A helical minibinder against a bacterial EAL domain

The chemical problem at this site is to cover a largely nonpolar helix face while accommodating the charged groups at its edge. The target, an EAL domain-containing protein from Gammaproteobacteria, presents alanine, valine, leucine and isoleucine side chains beside a cluster of aspartates and arginines. The binder is a helical miniprotein of 88 residues. All structures and outcomes here are computed predictions, and none has been measured in a laboratory.

Target sequence: MSYLKKLPIHKLKIDQSFVAGLPEDRDDISISRAVIALGKSLGLSIVAEGVETESQAEFLAKESCDELQGYLFLKPVPAETFVQLLQESAQD

Starting binder sequence: MSKKEVREAAKEVMQALKKHMGEDDEDIKEVLDAFLDMIENAEDEESFREGFEKVMELVRSKVKADRRRRLMKFLNQFSSELYSLLFQ

Modelled complex:
């Protein structure tokens, strides 16, 4: 019946839709805190998804979220931008 | 954790959410009160599932669209974890 109850490394996720408005949106603040509190009560690690800004990361770290995952360095870049970065790296 | 301790922890988290997310929104308070009643009164898997569906019906009918999707996503997650601890 429950497909997740036997995973010894089960982690509770703060969905990216709850992270997007941090640290300003009141609902995202309340929901992310509730997920963290639930995870702490249950002895589960908490992972936040979709962390894009330093201020989001700072908020979540201050709230004792265990892991942060997101697009800070993995956002898609236009091909021209990627080519430019490669050319700059090749300069002597 | 005993089942009594699980229910108390869940209620404490939901009371805090109600205080903050339900501030200035009586429909949110009503939904979260129904969830709290479910946490307290669901004796078995069937009554839990039935209570949760009634909660989700309230969300769909009463909660404003700009808050509905995030609240539904959270309540689905919360109930899944709680169900596992109480009945699995």
């Amino acid at each position: 019946m429950s497909y997740l109850k036997k995973l010894p490394i089960h982690k509770l996720k703060i969905d990216q839709s709850f992270v997007a408005g941090l640290p300003e949106d009141r609902d995202d603040i309340s929901i992310s805190r509730a997920v963290i509190a639930l995870g702490k009560s249950l002895g589960l690690s908490i992972v936040a998804e979709g962390v894009e800004t330093e201020s989001q990361a700072e908020f979540l770290a201050k709230e004792s979220c265990d892991e942060l995952q997101g697009y800070l360095f993995l956002k898609p870049v236009p091909a021209e931008t990627f080519v430019q970065l490669l050319q700059e790296s090749a300069q002597d | 954790m005993s089942k009594k301790e699980v229910r108390e922890a869940a209620k404490e988290v939901m009371q805090a959410l109600k205080k903050h997310m339900g501030e200035d929104d009586e429909d949110i308070k009503e939904v979260l009160d129904a969830f709290l009643d479910m946490i307290e009164n669901a004796e078995d898997e069937e009554s839990f599932r039935e209570g949760f569906e009634k909660v989700m019906e309230l969300v769909r009918s009463k909660v404003k669209a700009d808050r509905r999707r995030r609240l539904m996503k959270f309540l689905n997650q919360f109930s899944s974890e709680l169900y596992s601890l109480l009945f699995q």

In the starting model, the binder engages the target mainly through its first and fourth helices. Binder residues V13, L17, M21, F74, F78 and L85 lie along the target helix that carries I31, A34, L38 and L42, while binder residues E23, R67, R70 and K73 form salt bridges nearby. Each mutant is made from, and compared with, the best design so far, termed the incumbent. All mutations are in the binder.

The pair E23L and E81D is predicted to be a heavy loser for binding the target. In the incumbent, loop residue E23 forms a salt bridge with target R26, and E81 in the fourth helix hydrogen bonds to target H10 and rests against target L12. Leucine removes the charge at one position, and aspartate shortens the reach at the other. Either could matter, but the mutant has no reliable placement on the target and their effects cannot be separated.

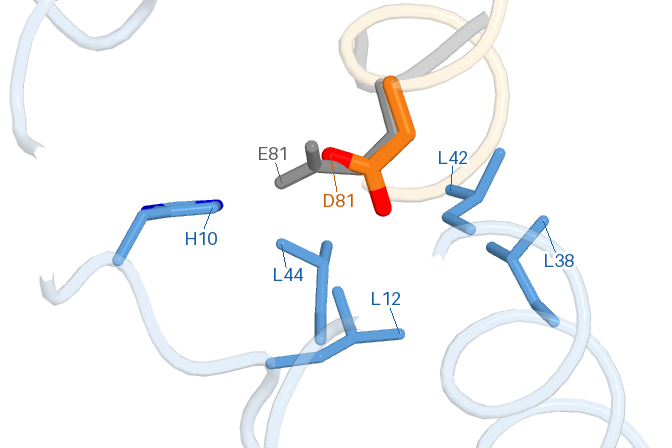
E81D is overlaid on the earlier pose near target H10, L12 and L38, with the old side chain gray, the new one orange and target residues blue. Each close-up shows one of several predicted models, with close polar atoms joined by dashes; the text counts only contacts that most of the models share.

Carrying L17N, the binder forms a predicted interaction far weaker than that of the incumbent. L17, in the first helix, lies against target S30 and I31, and with asparagine there the binding geometry becomes uncertain. An amide is costly to bury without hydrogen-bond partners, so this single mutation suggests that the position needs a nonpolar side chain.

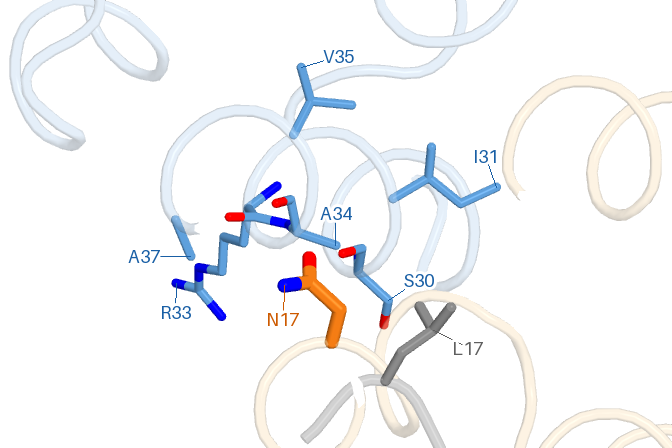
L17N is overlaid on the earlier pose beside target S30, I31 and A34.

The computed verdict on E23M with D24N is sharply reduced binding. Both positions lie in the loop after the first helix, where E23 pairs with target R26 and D24 only grazes it. The mutations neutralize both acids, and no dependable complex emerges. Lost attraction to the arginine is a plausible cause, consistent with the E23L mutant, although neither mutant changes E23 alone.

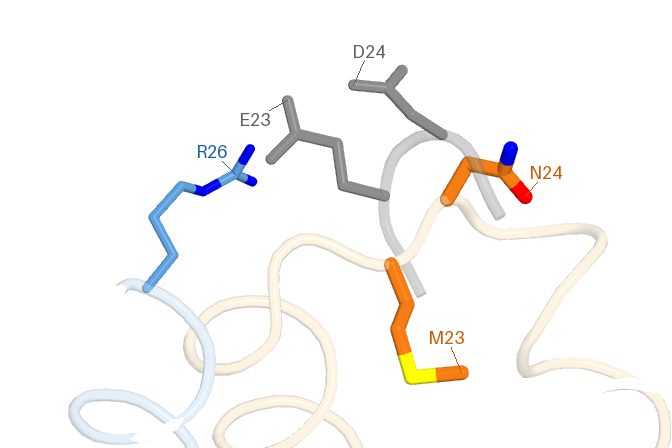
E23M and D24N are overlaid on the earlier pose next to target R26.

Swapping in Q77S and Q88A is expected to leave a weaker binder. Q77, in the fourth helix, hydrogen bonds to the backbone of target K13, whereas the shorter serine makes no lasting contact. The terminal position 88 stays off the target with either residue. Elsewhere, binder R70 exchanges its salt bridge to target D27 for packing on I31, and binder A9 replaces L85 against target L42. The missing backbone bond is a likely contributor, though it is not isolated.

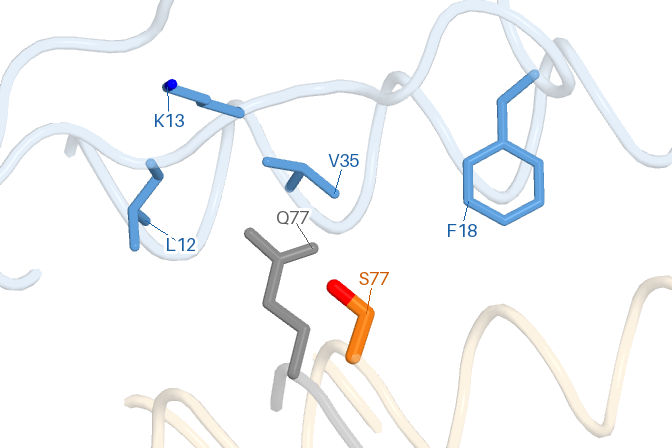
Q77S is shown with target L12, K13, F18 and V35.

Together, R67H and F78Y rank as a large predicted loss. Loop residue R67 forms a salt bridge with target D27, and F78 in the fourth helix sits against target L38. Histidine is shorter than arginine and mostly neutral, while tyrosine brings a hydroxyl to a nonpolar contact. Both are conceivable penalties, but the mutant cannot be positioned with confidence and its contacts offer no way to choose between them.

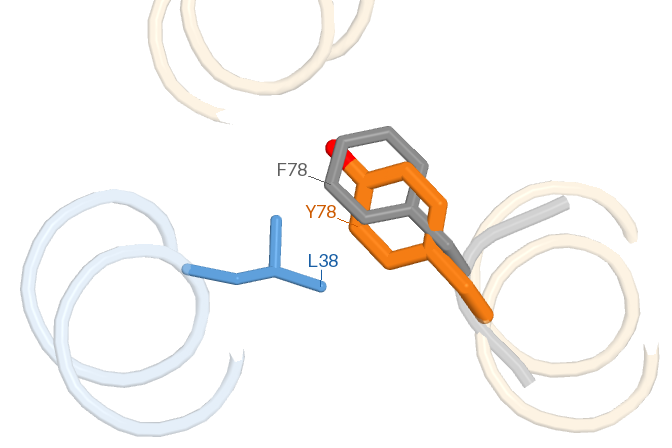
F78Y is shown beside target L38.

With L17I and R49M, the modelled interaction is much weaker than the incumbent's. Where leucine touches target S30 and I31, isoleucine touches S30 and A34. Position 49, in the third helix, has no persistent target contact before or after. The salt bridges from binder E23 to target R26 and from binder R70 to target D27 also disappear. Branching closer to the backbone may seat the first helix differently, although an indirect effect of R49M remains possible.

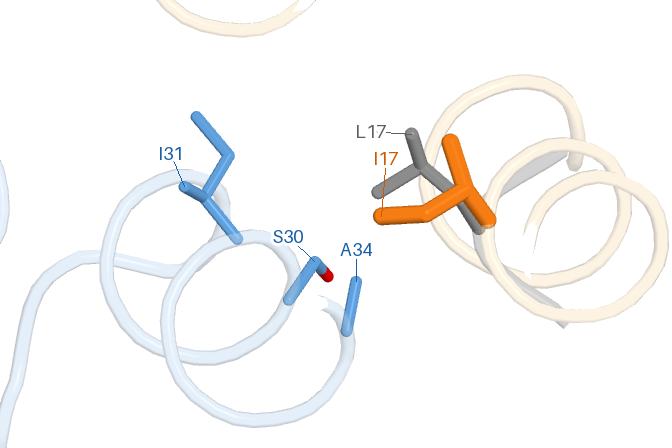
L17I is shown with target S30, I31 and A34.

For R70P with Q88E, the predicted verdict is greatly reduced binding. R70, in the fourth helix, lies on target F18 and forms salt bridges with target D25, D27 and D28. Proline only brushes target F18 and I31, and the new E88 has marginal contact with target K5. Proline carries no charge and lacks the backbone NH that sustains a helix, so it probably accounts for much of the loss, though it is not tested alone.

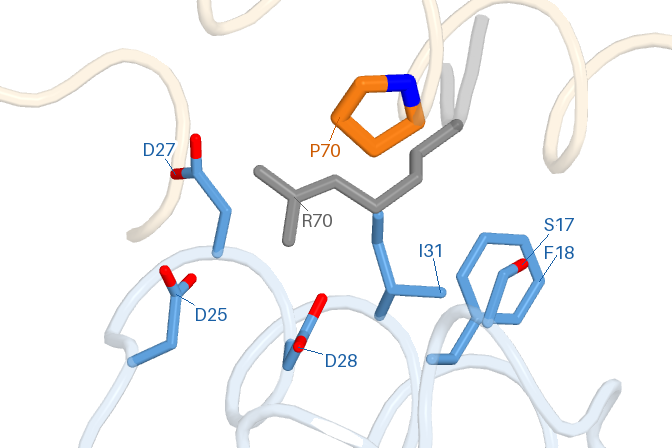
R70P is shown with target F18, D25, D27, D28 and I31.

Introducing V13W leaves a far weaker binder in the prediction. V13, in the first helix, fits against target A34, A37 and L38, and the tryptophan mutant finds no well-defined pose. Alanines let a partner helix approach closely, so the likely explanation is that an indole ring is too large for the space.

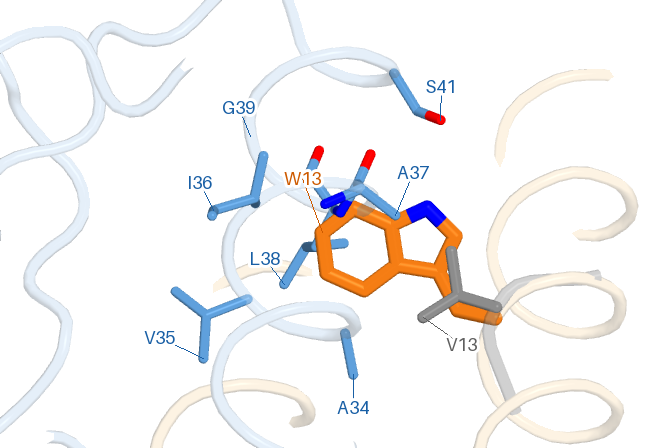
V13W is overlaid on the earlier pose near target A34, A37 and L38.

The pair H20E and R70K is a predicted winner for binding the target. In the first helix, H20 only skims target R26 and S30, whereas glutamate hydrogen bonds to S30. K70 retains the packing on target F18 and the salt bridge to D28 but gives up those to D25 and D27, and binder L17 loses contact with target I31. The new hydrogen bond may outweigh these losses, or lysine may fit its surroundings better; the pair does not distinguish these explanations. Both mutations are carried forward in the new incumbent.

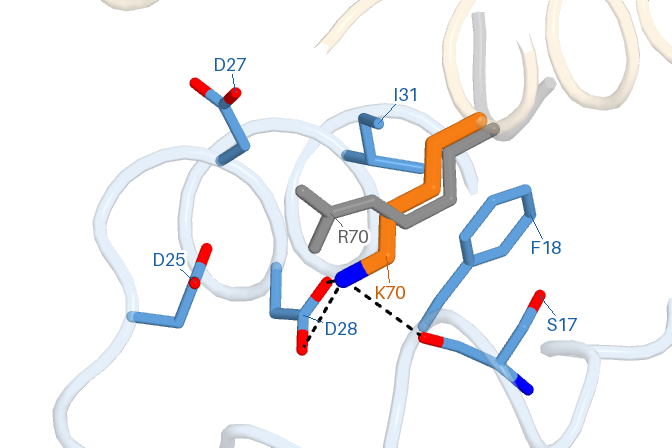
R70K is shown with target F18, D25, D27, D28 and I31.

Carrying R67Q, the binder is predicted to interact more weakly than this incumbent does. The loop's salt bridge to target D27 becomes a neutral hydrogen bond. Binder L17 gains packing on target A34, and binder M21 on target S30, without making up the difference. The aspartate appears to prefer a charged partner over a merely polar one.

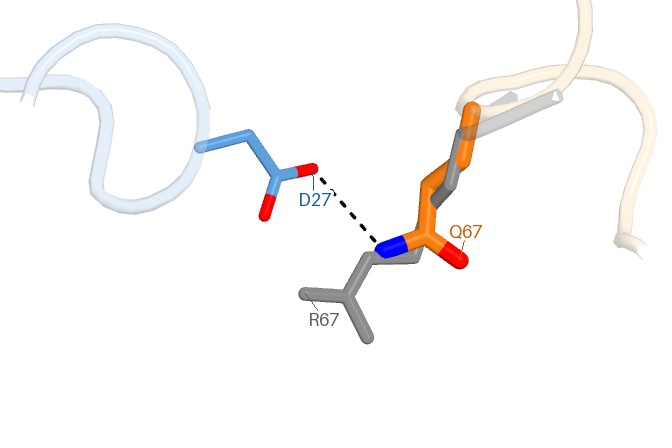
R67Q is shown next to target D27.

The modelled verdict on R67F is also reduced binding. The ring rests on target D27 and I31 in place of the salt bridge, and binder L17, M21 and K70 gain contacts with target A34, S30 and I31, respectively. As with glutamine, added packing does not seem to compensate for the missing positive charge.

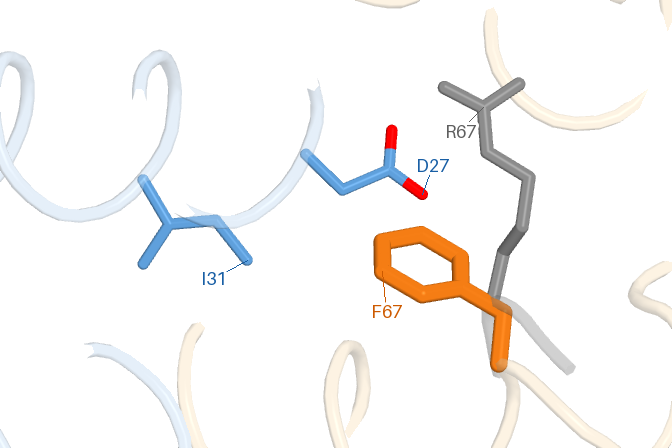
R67F is shown with target D27 and I31.

Swapping in M1Q and R67N is expected to leave a much weaker binder. The N-terminal methionine lies on target L42, which glutamine scarcely reaches, and N67 no longer holds target D27. The binder shifts on the target: its A9 replaces L85 against target L42, its D24 pairs with target R26, and its K70 meets target I31. The loss fits a need for charge at position 67, but its greater size could reflect either the short asparagine or M1Q.

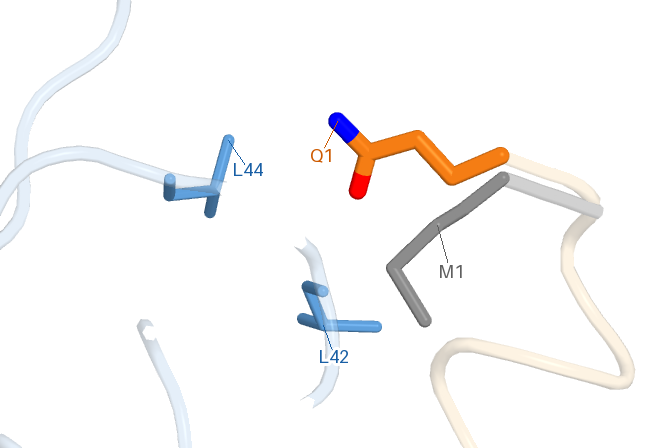
M1Q is shown near target L42 and L44, with the old binder overlaid on the new pose.

E20T is predicted to be roughly neutral for binding the target. Threonine, like glutamate, hydrogen bonds to target S30 from the first helix. This suggests that the bond matters more than the negative charge here. The incumbent keeps E20.

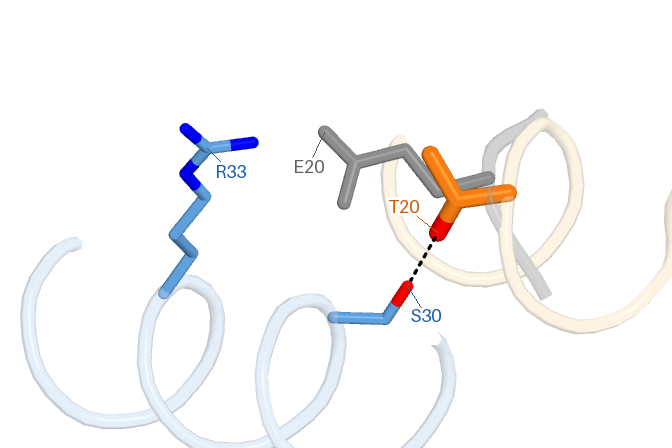
E20T is shown with target S30 and R33.

With E20N, the computed interaction falls below that of the incumbent. Asparagine can form hydrogen bonds in principle, but here it loses target S30 and makes no other consistent contact. Taken with the threonine result, this implies that position 20 needs a polar group oriented to meet the serine, and that polarity alone is insufficient.

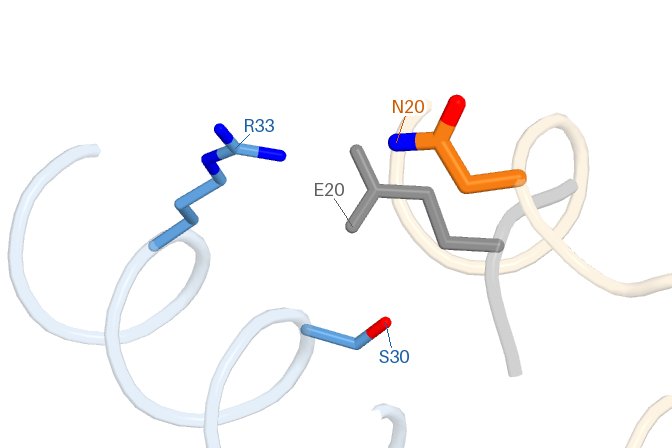
E20N is shown with target S30 and R33.

The predicted verdict on L85A is improved binding. L85, near the end of the fourth helix, packs against target L42, which alanine hardly touches. Further along the same helix, Q77 gains packing on target L12 and E81 on target L38. Removing bulk may let the helix settle closer to the target, trading a peripheral contact for a better fit nearer the center. L85A is carried forward alongside H20E and R70K.

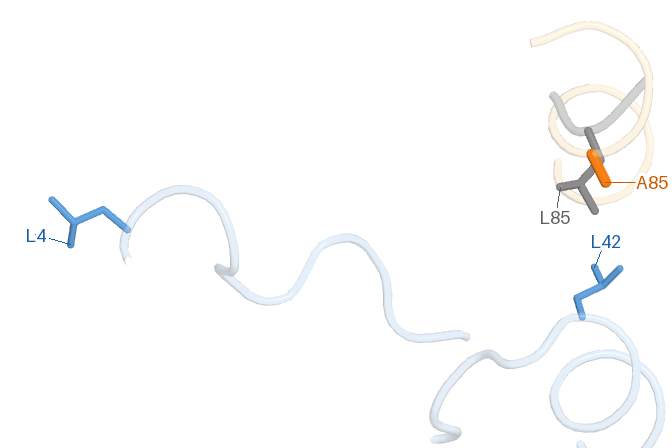
L85A is shown with target L4 and L42.

Introducing L17A and F78L is predicted to leave a weaker binder. In the current incumbent, L17 spans target S30, I31 and A34, and alanine loses this packing. L78 still meets target L38, as phenylalanine does, but binder E81 no longer touches that residue. New contacts from binder M1, V6 and M21 to target S41, L42 and S30, respectively, do not restore the loss. A gap at position 17 is a plausible cause, though the smaller residue at 78 may contribute.

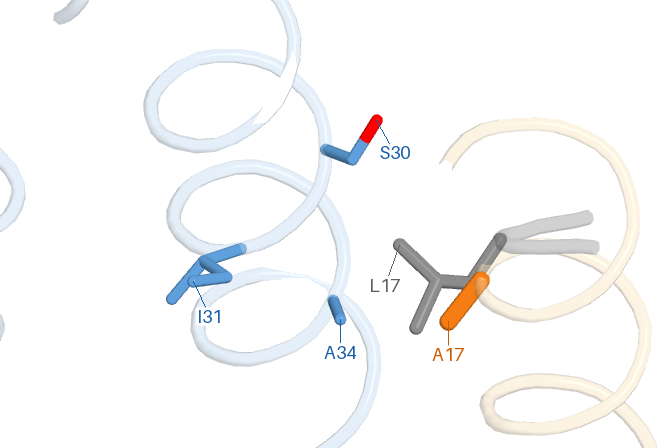
L17A is shown with target S30, I31 and A34.

The best design overall carries H20E, R70K and L85A and is predicted to bind better than the starting design. Its interface is modelled with confidence, and in it binder E20 also forms a salt bridge with target R33.

Final binder sequence: MSKKEVREAAKEVMQALKKEMGEDDEDIKEVLDAFLDMIENAEDEESFREGFEKVMELVRSKVKADRRRKLMKFLNQFSSELYSALFQ

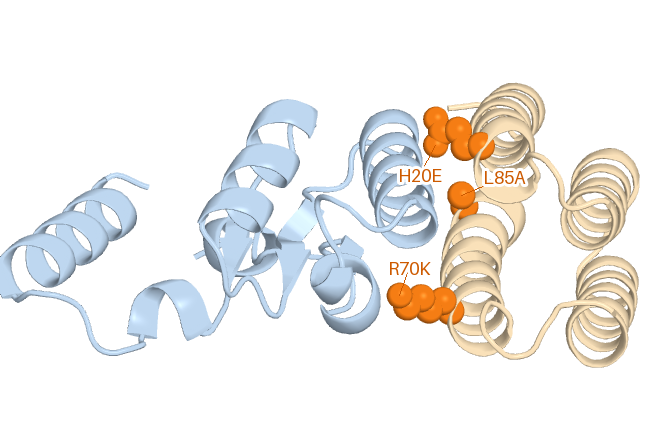
The final complex is shown with the target pale blue, the binder pale orange and the side chains that differ from the start as orange spheres.

Against this target, the predictions favor a closely fitted nonpolar center. It comprises a compact side chain at binder position 13 over target A34 and A37, leucine at 17 across target S30, I31 and A34, and phenylalanine at 78 on target L38. Binder M21 on target I31 and F74 against target F18, I31, A34 and V35 complete this surface, although neither is varied. At position 85, alanine is preferred to leucine.

Around that center, the predictions favor matched polar partners: arginine at binder position 67 for target D27, and glutamate or threonine at 20 for target S30. With less direct evidence, they support lysine at 70 for target D28, an acid at 23 for target R26, and the long side chains of Q77 and E81 for the target's K13 backbone and H10. The untested binder K73 pairs with target D15. The changes to avoid are great bulk at 13, a polar residue at 17, asparagine at 20, loss of the charge at 67 and, probably, proline at 70.